The target was oxidoreductase YlbE from Candidatus Burkholderia verschuerenii, possibly one domain of it.

Target sequence: MSSMKVLLIGAHGRTGRLIARRLHEQAVPFRALLRKSAHKSEFAAMGAEIVLGDLTHDFSHAFDDITHVVYAAGSAETEGVLQEREIDRDAVMRTADYAKRRRVHQLIVVSALSAYHPERNPLSLRH

Starting binder, a 70-residue minibinder: MKFKIDIKITRVKDEDGEDAYRIDVFIPPEDGPEDALAFHITSFFYEEFAASAMRFLPIILEAVKERLAE

Computed backbone of the complex, before any changes:
């Protein structure tokens, strides 16, 4: 559908890269929100429009002319769990707010999938 | 290797009282909680819900399945 434009937040993450590749394979036009310009070439090679932004600040500029948003910016692999959860919650809440204000048609939120490992999740010991 | 995929579709009200349509996709790990949400899709317009869901659901689901198999 040539009328849609996808914003991919968290494109450089493990899940985000897989999503970007599949968007490219399915000829879905997308904008990749990246924190660092060093990562531009990977996504430009997939035909992505690039926008720079920081999830801990205002990133509403990324939502111009966007019809669909994919949020895949879970980062549980690197930092303390509680701090990562607060940052992720804030960024997801801001994403939803920006999507609503820009009248985005569809919002997709992907969970932090690294937390699925039973050895890392204390609740798995009870089941 | 083995996992289940459960999908729930609900109609909800947004903050303005307008209908929105939610697809929740659960892929619980073998030894994890049954309500492990892998991703969700919120569609704000019914006319686009079916078309967008058919297009994006397979794309996101296959990426998530690949990630979980790593």
């Amino acid at each position: 559908m040539s009328s849609m434009k996808v914003l991919l937040i968290g494109a450089h993450g493990r899940t985000g890269r897989l999503i970007a590749r599949r968007l490219h394979e399915q000829a879905v036009p997308f904008r990749a929100l990246l924190r660092k310009s060093a990562h531009k070439s990977e996504f430009a090679a997939m035909g992505a429009e690039i926008v720079l932004g920081d999830l801990t600040h205002d990133f509403s500029h990324a939502f111009d002319d966007i019809t669909h948003v994919v949020y895949a910016a879970g980062s549980a692999e690197t930092e303390g769990v509680l701090q990562e959860r607060e940052i992720d919650r804030d960024a997801v809440m801001r994403t939803a707010d920006y999507a609503k204000r820009r009248r985005v048609h569809q919002l997709i939120v992907v969970s932090a999938l690294s937390a699925y490992h039973p050895e890392r999740n204390p609740l798995s010991l009870r089941h | 290797m083995k996992f289940k995929i459960d999908i729930k579709i609900t109609r909800v009200k947004d903050e303005d009282g307008e209908d929105a349509y939610r697809i929740d996709v659960f892929i619980p790990p073998e030894d994890g909680p049954e309500d492990a949400l892998a991703f969700h899709i919120t569609s704000f317009f019914y006319e686009e819900f079916a078309a967008s869901a058919m297009r994006f659901l397979p794309i996101i689901l296959e990426a998530v399945k690949e990630r979980l198999a790593e």

Nothing here was measured: the structures are models, and each effect on binding is a computational call that rests on how a structure prediction model scored the interface.

H40D/F49Y put an aspartate in the middle of the binder's interface strand and a tyrosine in the loop before its long helix. The mutant was predicted to improve binding over the starting design and became the running best. H40 had paired backbone to backbone with the target's V109; D40 paired with S111 instead. A38 moved along too, from S111 to L113, so the strand had slid along its partner. At the loop, F49 had only grazed the target's Q106, whereas Y49 lay against H105. An aromatic, partly polar tyrosine probably suits that histidine, but the two changes came together and the shares can't be separated.

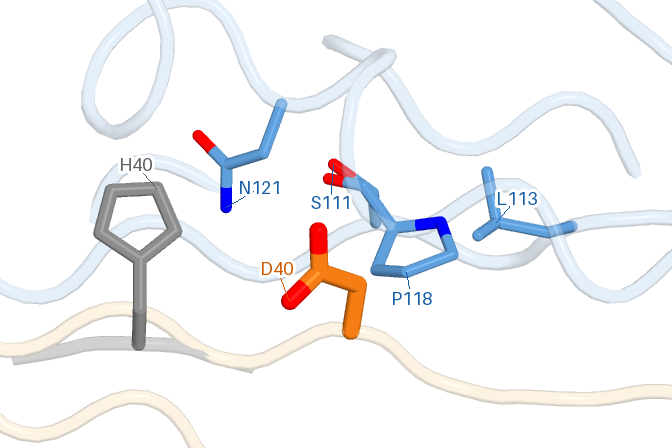
H40D, with the old binder laid onto the new pose: old side chain gray, new one orange, and target residues S111, L113, P118 and N121 blue. Here and below, any dashes link polar atoms that lie close in one sampled model; the text follows the consensus of the predictions, so the two can differ.

A38G/A63L changed one residue at the start of the strand and one on the long helix. This mutant was predicted to weaken binding, so the running best stayed as it was. A38 had held a backbone pairing with the target's L113; G38 lost it and merely skimmed L113 and S114. L63 still touched I19 and R22, as A63 had. The pose shifted, and F39 came away from S111 and A112, although the binder's E18 gained a salt bridge with K100. Glycine's flexibility may have made the strand edge harder to hold, though L63 could also have contributed.

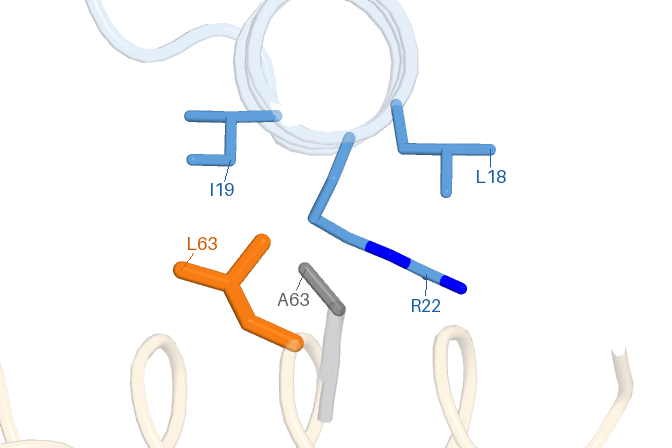
A63L, with target residues L18, I19 and R22.

I41N/F44M altered two strand positions, and the mutant underperformed the running best in silico; it was not carried forward. N41 stayed against the target's V110, where I41 had been, and M44 kept the backbone pairing with L107 that F44 had made. The listed contacts therefore don't show what went wrong. A likely reason is polarity: asparagine is a poorer match than isoleucine for a greasy valine.

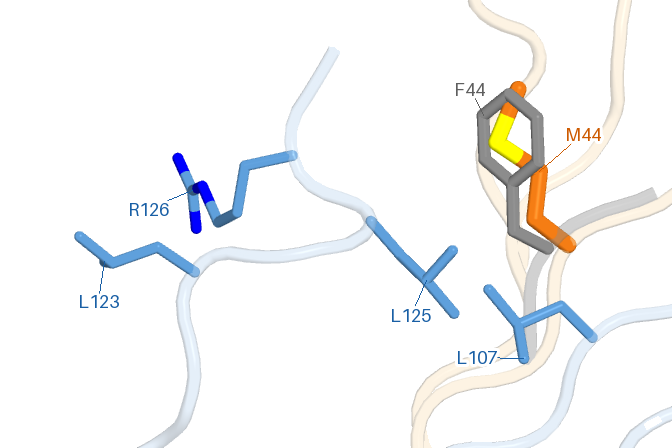
F44M, with target residues L107, L123, L125 and R126.

I60W/E62V changed two neighbouring positions on the long helix. It was predicted to impair binding badly, and the running best was kept. I60 had rested on the target's V70 and I108; W60 kept only I108. V62 still touched R22, but without the negative charge of E62. Nearby, E66 lost its salt bridge with R22, A63 let go of the same arginine, and A53 lost its backbone hydrogen bond to Q106. Tryptophan's bulk may have been too much for the space isoleucine had filled, but the loss of charge at 62 can't be ruled out as the cause.

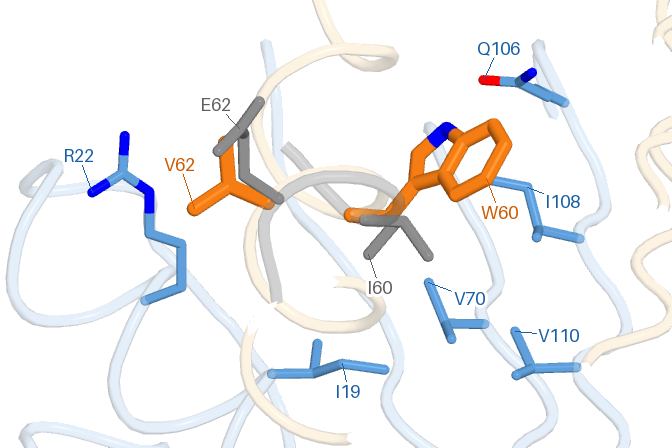
I60W and E62V, with target residues I19, R22, V70, Q106, I108 and V110.

F44L/A63W paired a strand change with a helix change, and was expected to reduce affinity. The running best remained in place. L44 kept the backbone pairing with the target's L107. W63 reached further than A63 had: besides I19 and R22 it met L23 and V70, and it formed a hydrogen bond to Q26. Around it, however, F56 lost L23, F39 lost S111 and A53 lost its backbone hydrogen bond to Q106. The large ring probably won its own contacts by disturbing its neighbours', a reminder that more contact at one residue need not help the whole.

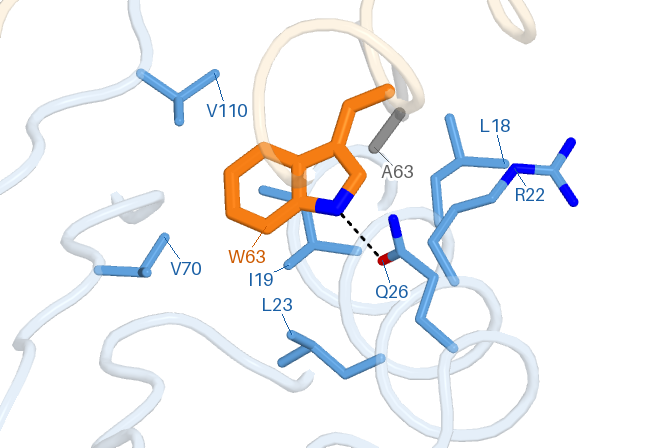
A63W, with target residues L18, I19, R22, L23, Q26, V70 and V110.

Y49L/A53V changed the loop before the long helix and a residue near the helix's start. The mutant was predicted to weaken binding by a large margin and was dropped. L49 still lay against the target's H105, as Y49 had. V53 still touched Q106, but the hydrogen bond from the backbone at 53 to that residue was gone. S52 also lost its hydrogen bond to H105, and F45 its contact with Q106. Valine's extra bulk may have been unwelcome so close to the target, though leucine at 49 might equally be to blame.

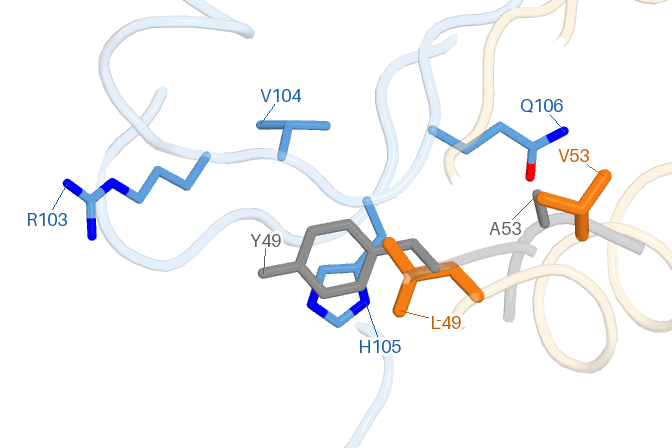
Y49L and A53V, with target residues R103, V104, H105 and Q106.

I41R/Y49I returned to the middle of the strand and to the loop. It underperformed by a wide margin in silico, leaving the running best unchanged. The model could not settle on a reliable placement for this mutant, so its new contacts can't be read. What was at stake is clear from the running best: I41 sat against the target's V110, and Y49 against H105. A long, positively charged arginine was probably a poor replacement beside V110, but isoleucine at 49 had also removed an aromatic ring.

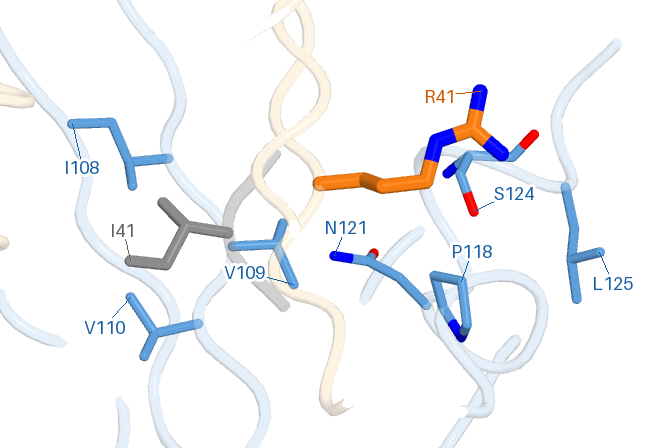
I41R, with the mutant laid onto the earlier design's pose and target residues I108, V109, V110, P118, N121, S124 and L125.

T42I/S43H changed two adjacent strand residues. Binding was predicted to be weaker, and the running best stood. I42 preserved the backbone pairing with the target's V109. H43 kept S43's hydrogen bond to Q106 and also touched I108. The losses came on the helix: S52 gave up both its hydrogen bond and its packing against H105, and A53 its backbone hydrogen bond to Q106. Both new side chains are larger than the old ones, which may have unsettled the helix's fit.

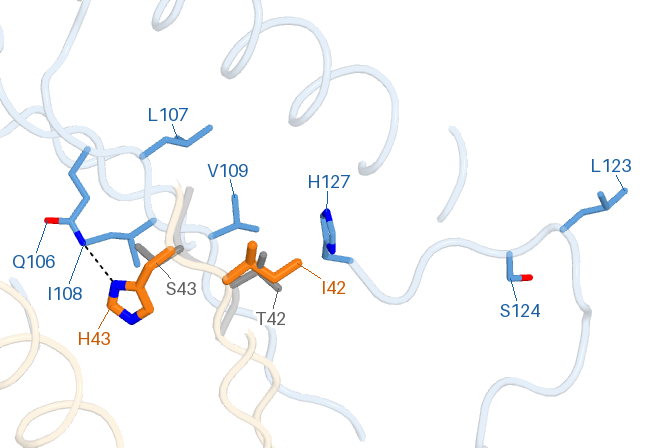
T42I and S43H, with target residues Q106, L107, I108, V109, L123, S124 and H127.

F44M/E66H combined the methionine already seen at 44 with a histidine on the long helix. Predicted affinity was essentially unchanged, and the mutant was not adopted. M44 again kept the backbone pairing with the target's L107. H66 made no lasting contact, so the salt bridge between E66 and R22 was lost, and F39 came away from V110 and S111. Those losses would suggest a weaker design; the contacts don't explain why the prediction held level.

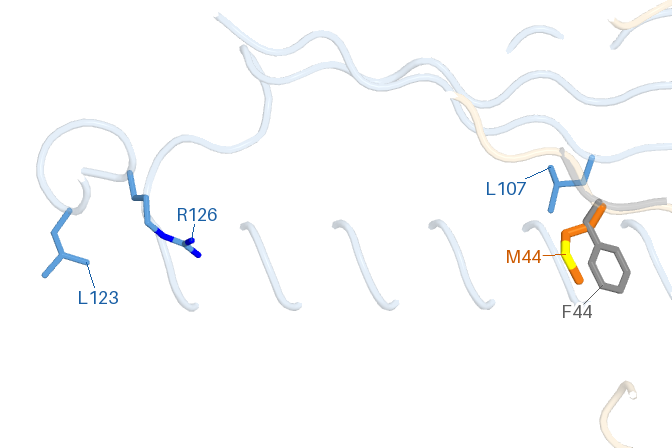
F44M, with target residues L107, L123 and R126.

F44W/S52Y placed an aromatic residue at the strand position and another near the start of the long helix. The mutant was predicted to bind about as well as the running best, which was retained. W44 kept the pairing with the target's L107. S52 had hydrogen bonded to H68 and H105; Y52 lay against both histidines but kept a hydrogen bond only to H105. Meanwhile D14 and D16 lost their salt bridges with K100. Tyrosine's larger aromatic surface may have offset those losses.

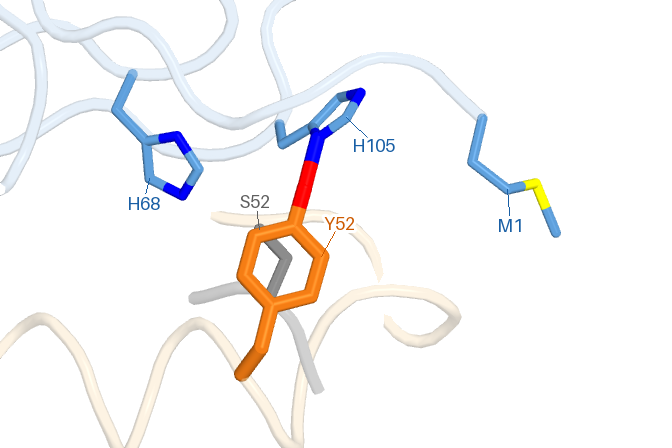
S52Y, with target residues M1, H68 and H105.

P29I/F56L changed a loop residue ahead of the strand and a large residue on the inner face of the helix. In silico it performed on a par with the running best, and was not carried forward. P29 had made no lasting contact, while I29 settled against the target's A115. L56 kept M4, V6, H68 and I108 but gave up L23 and V70, which F56 had also covered. S52 lost its contacts with H105. Leucine is smaller than phenylalanine but still greasy, which may be why it was tolerated.

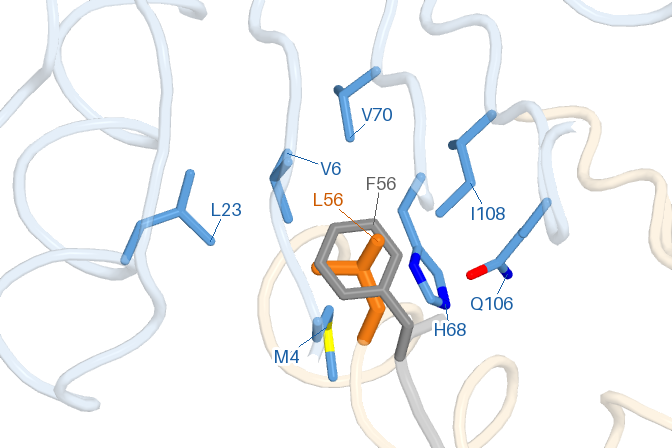
F56L, with target residues M4, V6, L23, H68, V70, Q106 and I108.

F45Y/A63D changed the end of the strand and the middle of the long helix. The mutant was expected to reduce affinity, and the running best was kept. Y45 still touched the target's Q106, as F45 had. D63, however, made no lasting contact, whereas A63 had rested on I19 and R22. I60 also lost V70 and I108, and F39 lost S111. A charged aspartate probably fits poorly beside the greasy I19, even with an arginine nearby.

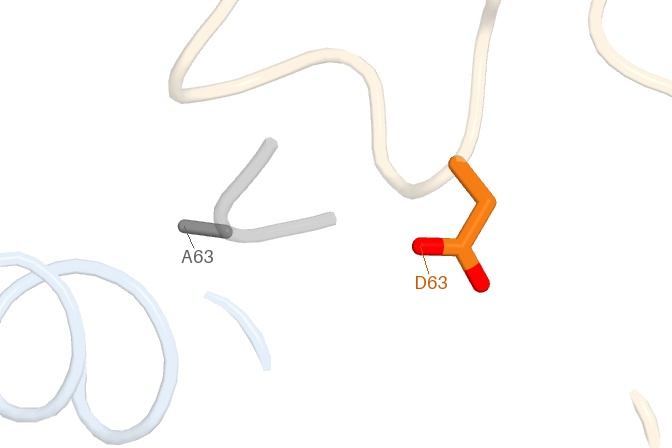
A63D, with the old binder laid onto the new pose and no target residue close enough to be drawn.

D35N/I41H changed the loop leading into the strand and a residue within the strand itself. It was predicted to impair binding, so the running best did not change. D35 had touched the target's L82; N35 had no lasting contact. H41 moved from V110 to I108 as the pose shifted. S43 gained packing against Q106 and I108, but A53 lost its backbone hydrogen bond to Q106. Histidine is more polar than isoleucine and probably less at home among these valines and isoleucines, though N35 may have contributed.

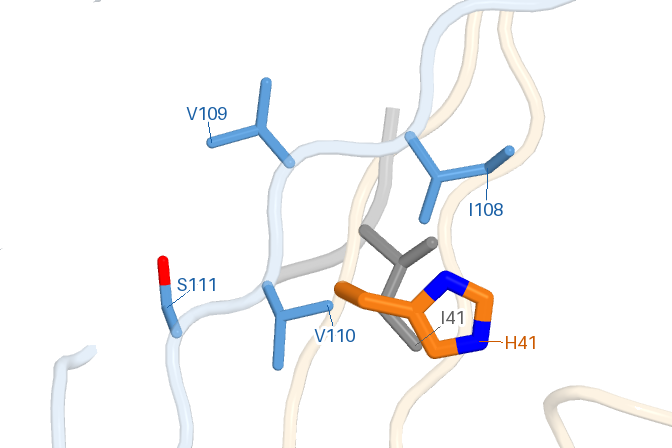
I41H, with target residues I108, V109, V110 and S111.

P29A/Y49R changed two loop positions, one on either side of the strand. No real difference in binding was predicted, and the running best stayed. A29, like P29, made no lasting contact. R49 remained against the target's H105 and added a hydrogen bond to it, which may have made up for the lost aromatic ring. Elsewhere, L37 reached L113 and R67 formed a hydrogen bond to T15.

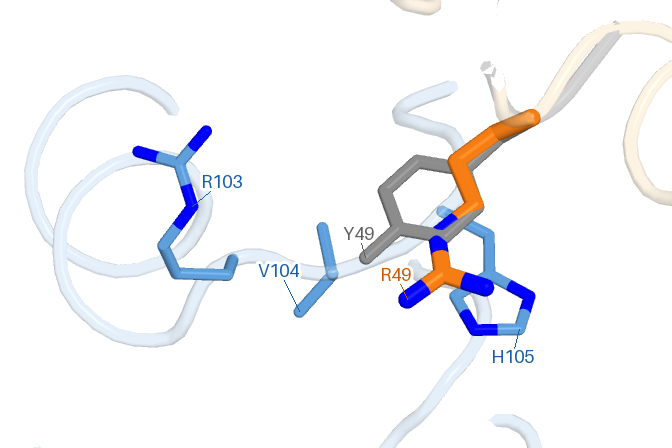
Y49R, with target residues R103, V104 and H105.

Y46K/A69S changed a residue at the end of the strand and one near the tail of the long helix. The mutant was predicted to strengthen binding and replaced the running best. Neither position explains the gain: Y46 had only brushed the target's K100 and H105, K46 only brushed H105, and residue 69 made no lasting contact before or after. D14 and D16 even lost their salt bridges with K100, and S52 its hydrogen bond to H105. On the helix, L57 came to touch I108, I59 reached Q26 and A63 reached L18, but the contacts don't show how the changes led to this.

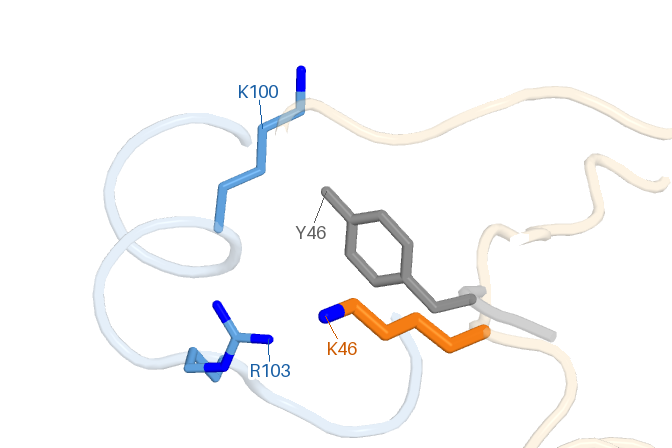
Y46K, with target residues K100 and R103.

Y49G/I59L, made on this new running best, changed the loop and the long helix. It was predicted to weaken binding and was set aside. G49 barely met the target's H105, which Y49 had covered. L59 kept Q26 and added R22 and L23, while L57 lost I108. With no side chain, glycine could offer H105 little, which probably outweighed the extra contact at 59.

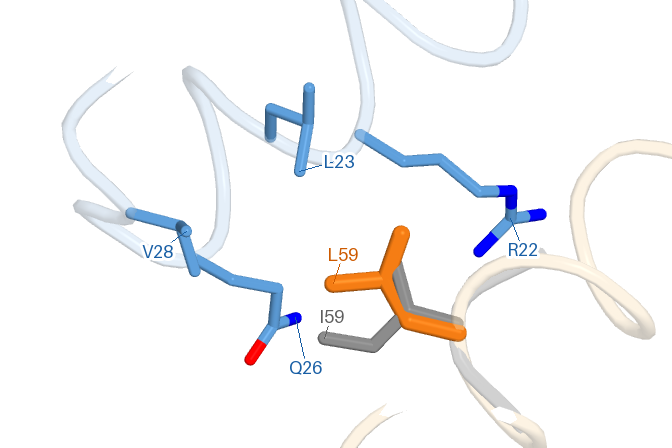
I59L, with target residues R22, L23, Q26 and V28.

A38S/F56L changed the start of the strand and the large residue on the helix's inner face. The mutant was predicted to match the running best, without surpassing it, and was not taken up. S38 kept the backbone pairing with the target's L113 and its side chain added a hydrogen bond to the backbone of L113. L56 again held M4, V6, H68 and I108 but not L23 or V70. The small, polar serine may have helped balance the contact lost at 56.

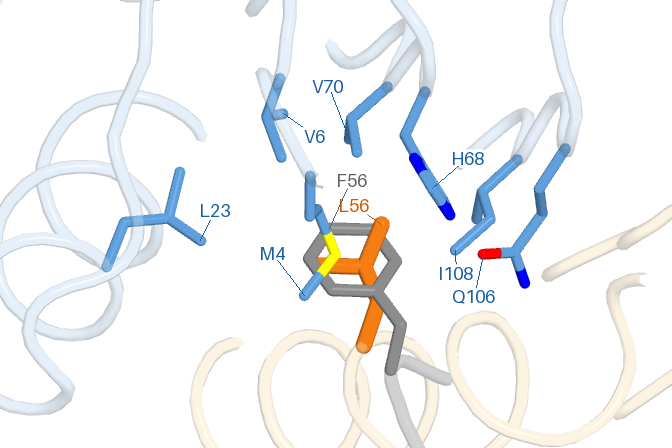
F56L, with target residues M4, V6, L23, H68, V70, Q106 and I108.

The best design overall was therefore the one made by Y46K/A69S, which also carried H40D/F49Y. It was predicted to bind far better than the starting design, with a confidently modelled interface.

Final binder: MKFKIDIKITRVKDEDGEDAYRIDVFIPPEDGPEDALAFDITSFFKEEYAASAMRFLPIILEAVKERLSE

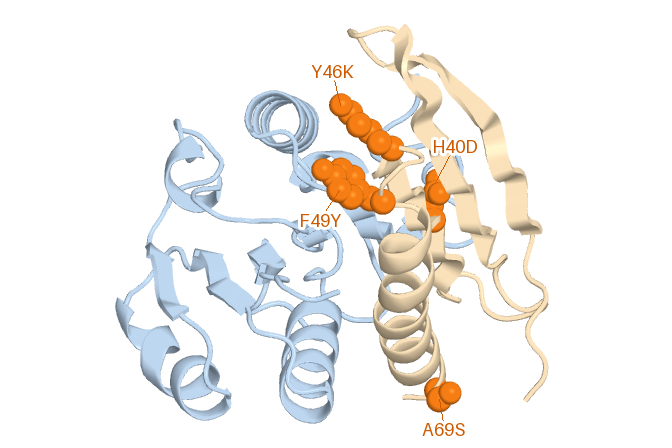
The whole final complex, with the target pale blue, the binder pale orange, and the side chains that differ from the start shown as orange spheres.

The predictions favor a binder that presents a strand and a helix to this target. The strand pairs backbone to backbone with L107, V109, S111 and L113 through F44, T42, D40 and A38. Position 38 wants a small residue that keeps its pairing: serine held level, while glycine lost the pairing in a weaker mutant. Position 41 wants a greasy side chain against V110, since asparagine, arginine and histidine all came with losses, each alongside another change. Position 44 looks more forgiving, because methionine and tryptophan each appeared in a mutant that held level.

On the helix, F56 fills a greasy pocket around M4, V6, L23, V70 and I108, and leucine was tolerated there. I60 sits against I19, V70 and I108, where tryptophan came with a large predicted loss. Alanine is favored at 63, as leucine, tryptophan and aspartate all appeared in weaker mutants, and probably at 53, where valine did too. Acidic E62, E66 and E70 suit the target's R22, R21 and R14, although losing the charge at 66 did not lower the prediction in the one mutant that tested it.

In the loop, position 49 wants a side chain that can engage H105. Tyrosine is favored and arginine held level, while leucine, isoleucine and glycine all came with losses. The main things to avoid are polar or charged residues facing V110, bulk where the helix sits close, and changes that cost the strand its pairing. Because every mutant carried two changes, these remain leanings rather than settled rules, and the benefit of Y46K/A69S is still unexplained.